# Tuning a minibinder against a GIY-YIG protein

The starting design is a 71-residue minibinder that lays a helix and a neighbouring strand against a GIY-YIG domain-containing protein from Pseudomonadota.

Target: MVNLLTGVAKAAKKRAQTDAIQPVVEFFQIRPTSVRNGSNWRIFDEGKGDSSHPYLAGLKRELEAHRGIYIFYDSRGRALYVGKTKSQSLWKEINLAYNRDRDPQVQKILRVQHPERRQDFRTADEMRRQIRPVSVRLHELAEYVSAYRVAEDMIVDIESLLIRSFPNDLLNKKIENLTWK

Starting design: MKNYEKFEGKEAEVRIKLRAINKKTGESKYNEFSGYFSKRSLEVFEQFLEIRFGRDEDTKLEIEVEDLREQ

Structure prediction before any mutation:
């Protein structure tokens, strides 16, 4: 569980509302929506026309309008990945990141590699190579996403600070190798 | 905690110390790192911390910025 600020909050309260960083959404619970027959996923589908979900449509509009940083979280609320976008909208970049197979940014996770051929089941003691590391997408791990619009000249610095601030919660390799004494 | 106003628009090597304290038990978690940051980027980082963590009434998060140029 990540703890909230009270002492710093009083000093920075008014400045946080106006200038360099504003939340678009925090801890949005992802609603994985299949596209291209399951080969890709979106973090949600707002619907079309009269069936459009007004909250999701508004959220998409805000994500399309802004650049900044985003944070994916797992089902326990632990941060999995911090990312940024300067050139593309948050909507586009978040969905690209959600689907991206990135060995350096997503830890390989041991998964049982099941036979691809039709064959009889055999127990783990009977098959030697049931588990091997495979790359995973954030689509397979993430439950929540937060997004913040950030002034263009600050995006890189803020991403760096965030990645370094929470090393035990992030899967980025830079964070995994931080040593604290 | 060092005063950011001394940075005068330049980046400086600083050590950032973060401590999360449970107000009910006194237990804490601690993280620190160093890097080169400007006054503005540190101010925006504090704004993020307020946005992300400012609603937790049971937890105090302390930030300290140490100017390493004077070490």
């Amino acid at each position: 569980m990540v703890n909230l600020l009270t002492g710093v909050a009083k000093a920075a309260k008014k400045r946080a509302q106006t200038d360099a960083i504003q939340p678009v959404v925090e801890f949005f619970q992802i609603r994985p929506t299949s596209v291209r027959n399951g080969s890709n996923w979106r973090i949600f589908d707002e619907g079309k026309g009269d069936s459009s979900h007004p909250y999701l449509a508004g959220l998409k509009r805000e994500l399309e309008a802004h650049r900044g940083i985003y944070i994916f979280y797992d089902s326990r609320g632990r941060a999995l990945y911090v990312g940024k976008t300067k050139s593309q909208s948050l909507w586009k970049e978040i969905n690209l990141a959600y689907n991206r197979d990135r060995d350096p940014q997503v830890q390989k996770i041991l998964r049982v590699q099941h036979p691809e051929r039709r064959q009889d089941f055999r127990t783990a003691d009977e098959m030697r190579r049931q588990i091997r590391p495979v790359s995973v997408r954030l689509h397979e791990l993430a439950e929540y996403v937060s997004a913040y619009r950030v002034a263009e000249d600050m995006i890189v610095d803020i991403e760096s600070l965030l990645i370094r601030s929470f090393p035990n919660d992030l899967l980025n390799k830079k964070i995994e190798n931080l040593t604290w004494k | 905690m060092k005063n950011y106003e001394k940075f005068e628009g330049k980046e400086a090597e600083v050590r950032i110390k973060l401590r999360a304290i449970n107000k009910k038990t006194g237990e804490s978690k601690y993280n620190e790192f160093s890097g080169y940051f400007s006054k503005r980027s540190l101010e925006v980082f504090e704004q993020f911390l307020e946005i992300r963590f400012g609603r937790d009434e049971d937890t105090k998060l302390e930030i300290e910025v140490e100017d390493l140029r004077e070490q």

The binder's helix presses Val44, Phe45, Phe48 and Ile51 onto a hydrophobic surface that includes target Ile21, Ile158, Leu161 and Leu162. Its second strand hydrogen-bonds to target Arg164 and Ser165. Each trial mutates the parent, meaning the best design so far. All structures and outcomes here are computed rather than measured, so real binding may differ.

## 1. L18A+F33M+R55M+L61E

Binder Leu18 rests on target Ser165 and Phe33 on target Leu161, Arg164 and Ser165, while Arg55 and Leu61 are marginal. What happens when all four change?

Predicted binding is much weaker, and no reliable binding mode emerges. Shrinking the hydrophobic cover over target Ser165 may contribute.

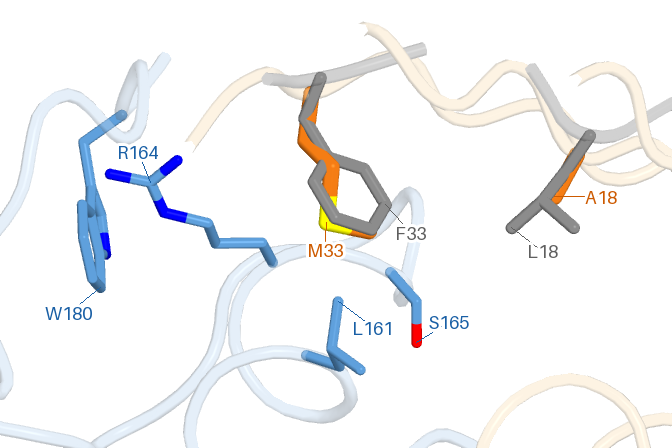
F33M and L18A near target Leu161, Arg164 and Ser165, with old side chains gray, new ones orange and target residues blue. Throughout, dashed lines are the polar contacts of just the one model drawn; the text follows the consensus of the predictions, so the two can differ.

## 2. F53M+D56V

Binder Phe53 leans on target Phe166, and Asp56 has no lasting partner. How do methionine and valine compare?

Computed binding goes down sharply, leaving the binder's placement uncertain. Losing the contact between two aromatic rings is a plausible cause, though D56V may share responsibility.

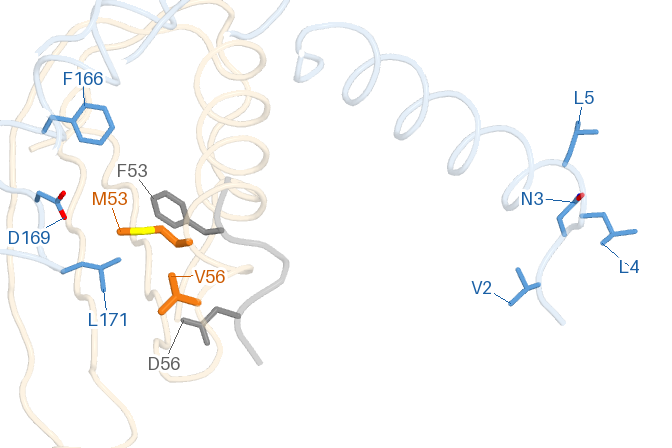
F53M and D56V with target Leu4, Phe166 and Leu171.

## 3. D56G+T59R

Neither Asp56, in a binder loop, nor Thr59, in the third strand, steadily touches the target. Does replacing them matter?

The pair is predicted to be harmful, and the complex cannot be modelled with confidence. The contacts offer no explanation.

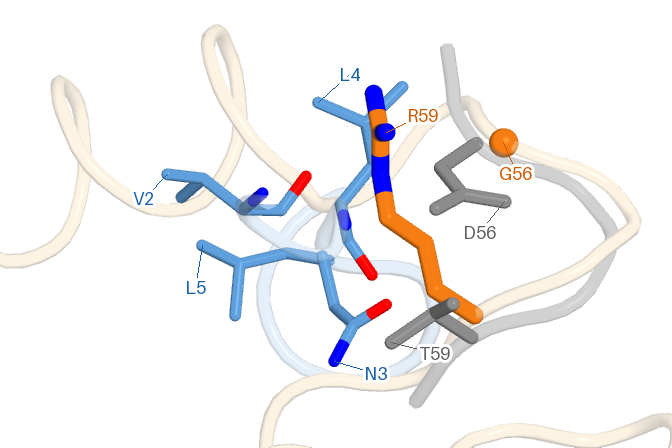
T59R and D56G laid onto the parent's pose, near target Val2, Asn3, Leu4 and Leu5.

## 4. F7L+F37Y

Binder Phe7 makes no stable contact, while Phe37, on the second strand, lies against target Leu161. What do a leucine and an added hydroxyl do?

Predicted binding is stronger, and this variant becomes the parent. In a shifted pose, Tyr37 keeps target Leu161, reaches Asp157 and hydrogen-bonds to Ser160. A ring with a polar tip probably suits this partly polar patch, although F7L is not tested separately.

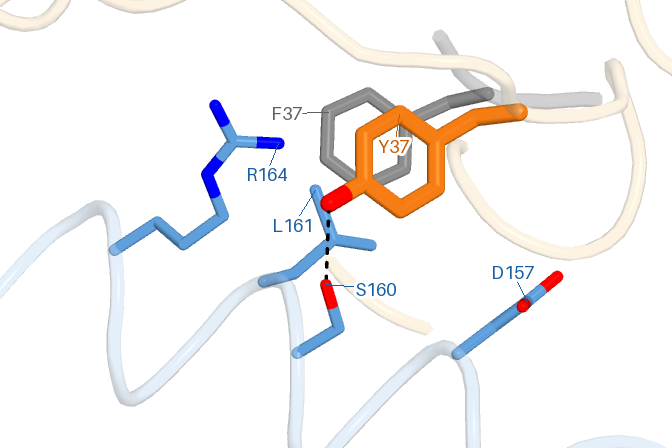
F37Y among target Asp157, Ser160, Leu161 and Arg164.

## 5. E11Q+D56E

Binder Glu11 sits near the like-charged target Asp157, and Asp56 remains without a partner. What follows from these two loop mutations?

They are predicted to be neutral, so the parent stays. Gln11 only grazes target Asp157, suggesting that the original repulsion costs little.

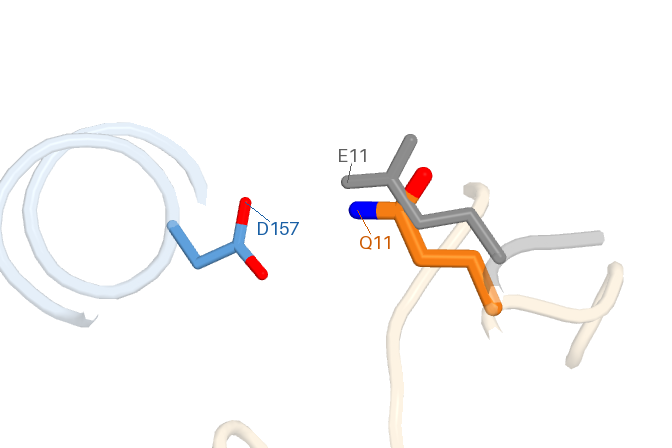
E11Q beside target Asp157.

## 6. E27N+N31H+E32N+I51A

Binder Asn31 hydrogen-bonds to the target backbone at Arg164 and Ser165, and Ile51 covers target Ile21, Pro23 and Tyr148. Neither glutamate holds a contact. How does this set fare?

It is predicted to be highly deleterious, with no dependable pose. Disturbed hydrogen bonds or alanine's short reach could each be responsible.

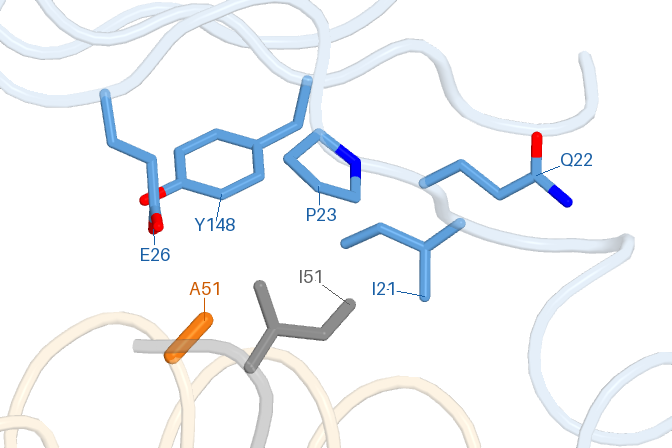
I51A laid onto the parent's pose, near target Ile21, Pro23 and Tyr148.

## 7. L18N+S28N+F45M+F53K

Binder Leu18 meets target Ser165, Phe45 meets target Leu161, Phe53 now just brushes target Phe166, and Ser28 has no regular partner. Where does changing them lead?

Computed binding goes far down, and the binder finds no convincing position. Polar groups replacing hydrophobic ones at 18 and 53 may be costly, as may losing the ring at 45.

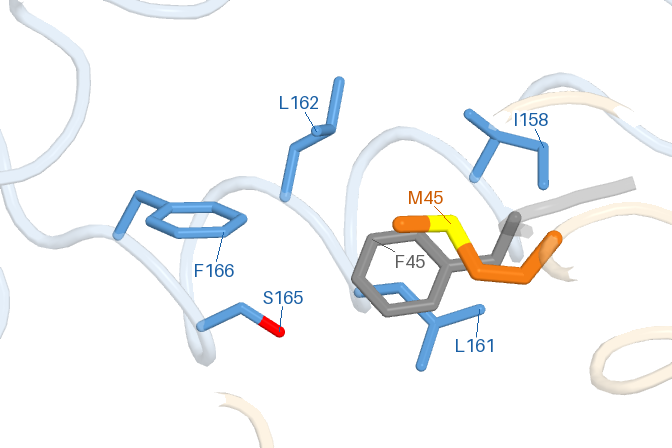
F45M with target Ile158, Leu161 and Leu162.

## 8. E13P+Y30S+S34D+T59I

On the binder's strands, Ser34 bonds through its backbone to target Arg164, Tyr30 skims target Thr179 and Trp180, and Glu13 and Thr59 lack steady contacts. What is the combined effect?

The mutations are predicted to be beneficial and are carried forward. Asp34 keeps the backbone bond, the other three make no lasting contact, and the pose moves. A negative charge near target Arg164 might help, but no new contact at these positions accounts for the gain.

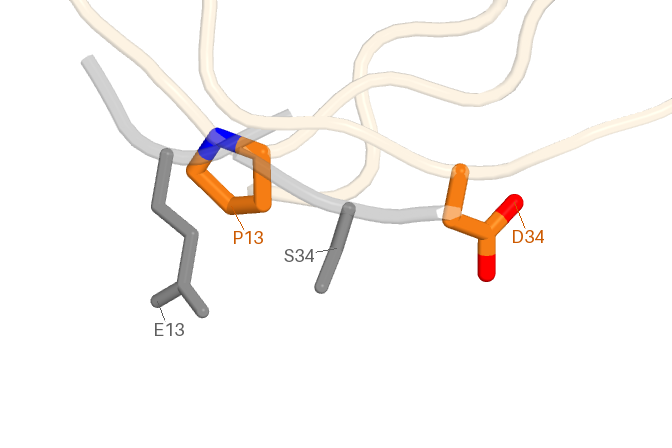
S34D and E13P, with no target residue close enough to draw.

## 9. L18Q+R40L

Binder Leu18 touches target Ser165, and the helix's Arg40 lies along target Met154. What if the first turns polar and the second hydrophobic?

Predicted binding is weaker. Both contacts survive a shift in pose, and Gln18 adds a hydrogen bond to the backbone of target Ser165. That bond may not repay the cost of burying an amide.

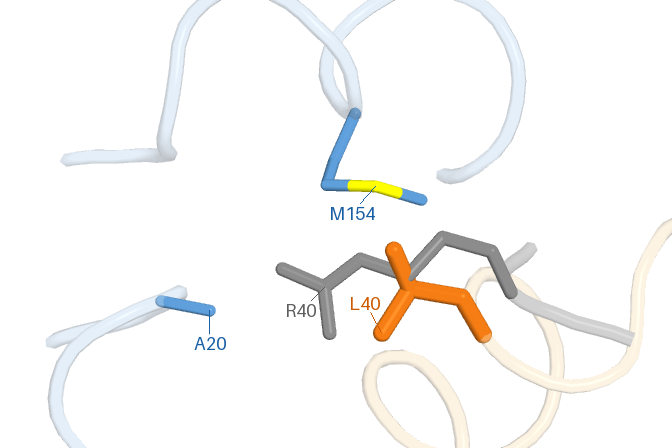
R40L near target Ala20 and Met154.

## 10. Y37K+Q47M+R55P

Binder Tyr37 engages target Asp157, Ser160 and Leu161, Gln47 grazes target Thr18 and Ile21, and Arg55 has no fixed partner. How do the replacements perform?

They are predicted to be very harmful. Yet Lys37 forms a salt bridge with target Asp157 and keeps the Ser160 bond, while Met47 settles against target Gln17, Thr18 and Ile21. The missing ring, or a loop constrained by proline, may outweigh these gains.

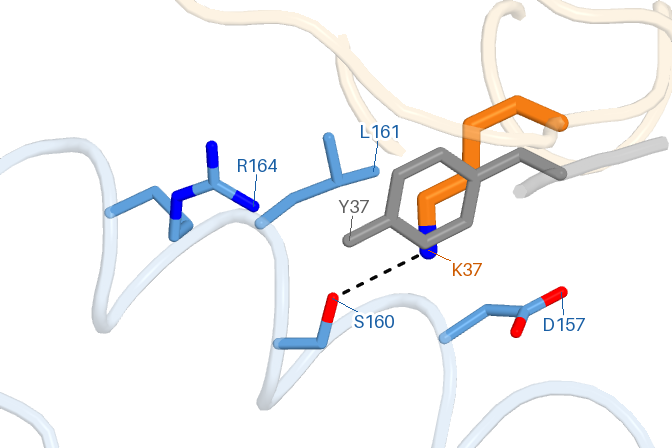
Y37K among target Asp157, Ser160 and Leu161.

## 11. N31D+V44F+F45V+R52L

Binder Asn31 bonds to the target backbone. In the helix, Val44 nestles among target Ala20, Ile21, Met154 and Ile158, Phe45 touches target Leu161, and Arg52 touches target Phe27. What comes of redistributing bulk and charge?

Computed binding goes down. Asp31 pairs with target Arg164, Phe44 and Val45 add target Val150 and Ile158 respectively, and Leu52 moves to target Ile71, Tyr148 and Leu162. However, the binder shifts and loses its backbone-mediated bonds at 31 and 34, which may matter more.

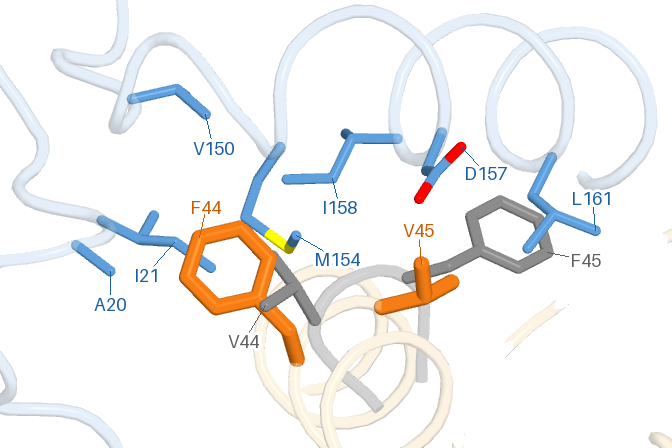
V44F and F45V with target Ile21, Val150, Met154, Ile158 and Leu161.

## 12. F33L+V44E+E50F

Binder Phe33 spans target Leu161, Arg164 and Ser165, Val44 occupies its hydrophobic niche, and Glu50 only brushes target Val2. How does the interface respond?

Predicted binding is far weaker, with no trustworthy pose. Burying glutamate's charge at 44 is a likely cause, though its effect is not isolated.

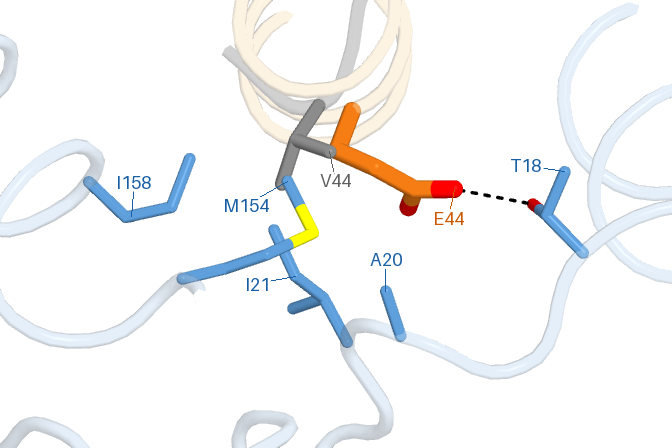
V44E among target Ala20, Ile21, Met154 and Ile158.

## 13. E46D+L61I+I63L

Binder Leu61, on the third strand, lightly touches target Met1, Val2 and Leu170, while Glu46 and Ile63 hold no contacts. Do three conservative mutations register?

Computed binding goes up, making this the new parent. None of the new residues steadily touches the target, but the pose adjusts so that binder Lys29 meets target Trp180 and Phe45 regains target Leu162. The benefit is probably indirect.

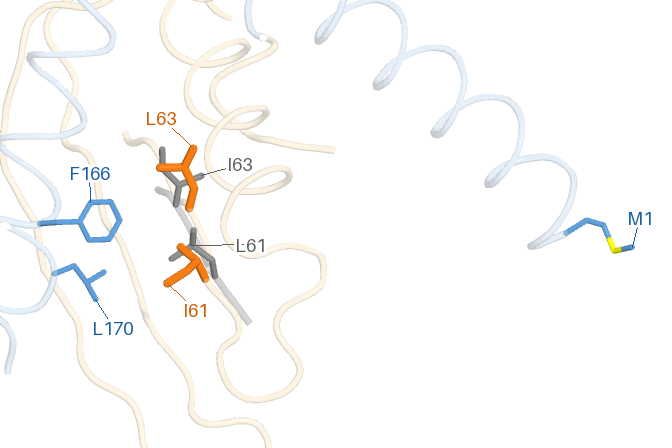
L61I and I63L near target Met1, Phe166 and Leu170.

## 14. D34Y+I51V

Binder Asp34 makes its backbone bond to target Arg164, and Ile51 covers target Ile21 and Pro23. What if one grows and the other shrinks?

The pair is predicted to be strongly deleterious. Tyr34 keeps the bond, but Val51 retains only target Pro23, and binder Asn31 loses its bond to target Arg164 as contacts rearrange. Either the shorter reach at 51 or the altered strand could be to blame.

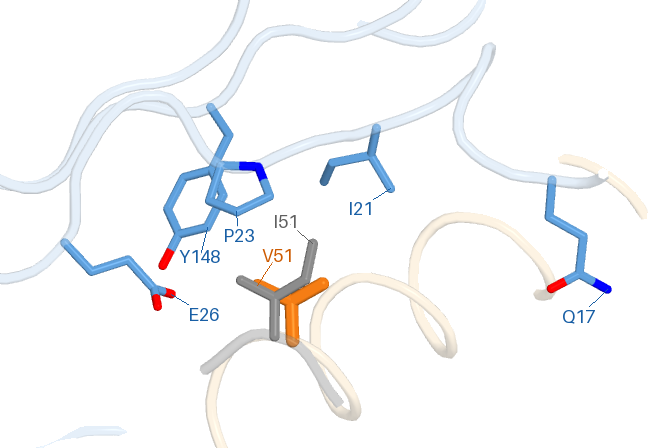
I51V near target Ile21, Pro23 and Tyr148.

## 15. Y37Q+F48L

Binder Tyr37 contacts target Asp157, Ser160 and Leu161, and Phe48 sits among target Ile21, Ile71, Tyr148 and Leu162. What happens without these two rings?

Predicted binding is weaker. Gln37 holds only target Leu161, Leu48 no longer reaches target Ile71, and binder Ser41 loses its hydrogen bond to target Asp157. The smaller side chains seem to fill their sites less well.

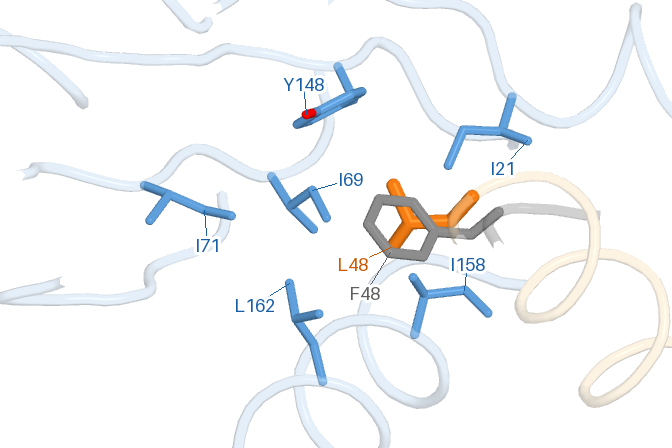
F48L among target Ile21, Ile71, Tyr148 and Leu162.

## 16. E11D+D34E+F48H+F53L

Binder Glu11 lies near target Asp157, Asp34 bonds to target Arg164, Phe48 fills its pocket, and Phe53 meets target Phe166. How do related side chains fare?

Computed binding goes steeply down. Asp11 still faces a like charge, Glu34 loses the backbone bond, His48 touches only target Thr18 and Ile21, and Leu53 disengages. Histidine is plausibly too polar for the pocket, though all four mutations may contribute.

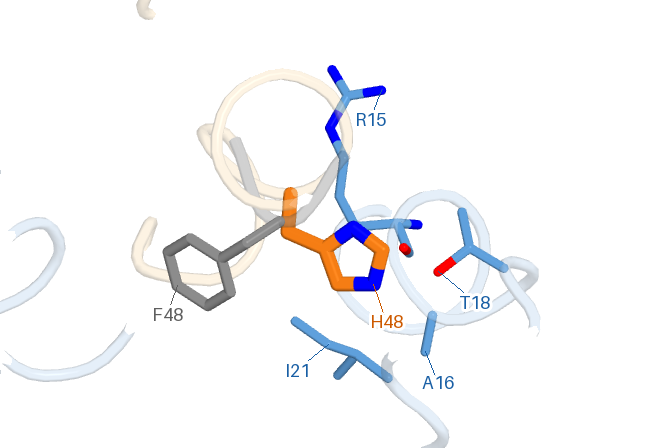
F48H near target Thr18 and Ile21, with the parent laid onto the new pose.

## What the predictions favor

The best design comes from trial 13. It carries F7L+E13P+Y30S+S34D+F37Y+E46D+T59I+L61I+I63L, and its predicted binding is much stronger than the starting design's.

Final design: MKNYEKLEGKEAPVRIKLRAINKKTGESKSNEFDGYYSKRSLEVFDQFLEIRFGRDEDIKIELEVEDLREQ

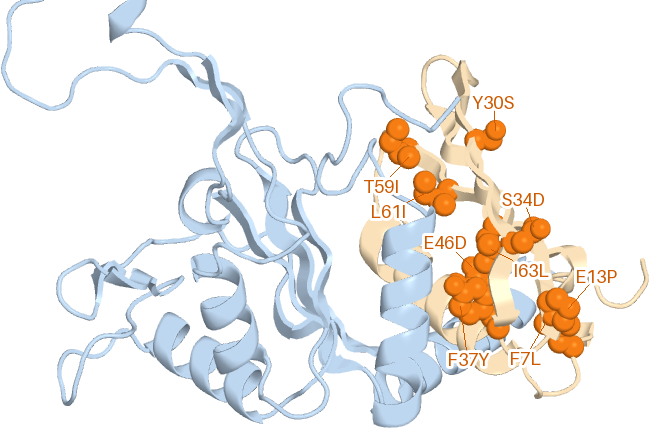
The final complex, with the target pale blue, the binder pale orange and side chains that differ from the start as orange spheres.

Because every trial combines mutations, preferences at single positions are inferences. The predictions favor a hydrophobic helix face on the binder: compact Val44 by target Met154 and Ile158, Phe45 on target Leu161 and Leu162, Phe48 reaching target Ile71, Ile51 across target Ile21 and Pro23, and Phe53 against target Phe166. At its polar edge, binder Arg40 and Ser41 pair with target Asp153 and Asp157.

On the binder's strands, they favor hydrophobic Leu18 and Phe33 over target Ser165, hydrogen bonds from Asn31 and the backbone of position 34 around target Arg164, and tyrosine at 37, offering a ring to target Leu161 and a hydroxyl to Ser160.

They disfavor putting charged or polar groups in the hydrophobic face, trimming its large side chains, and trading its rings or the strand's hydrogen bonds for extra contacts elsewhere.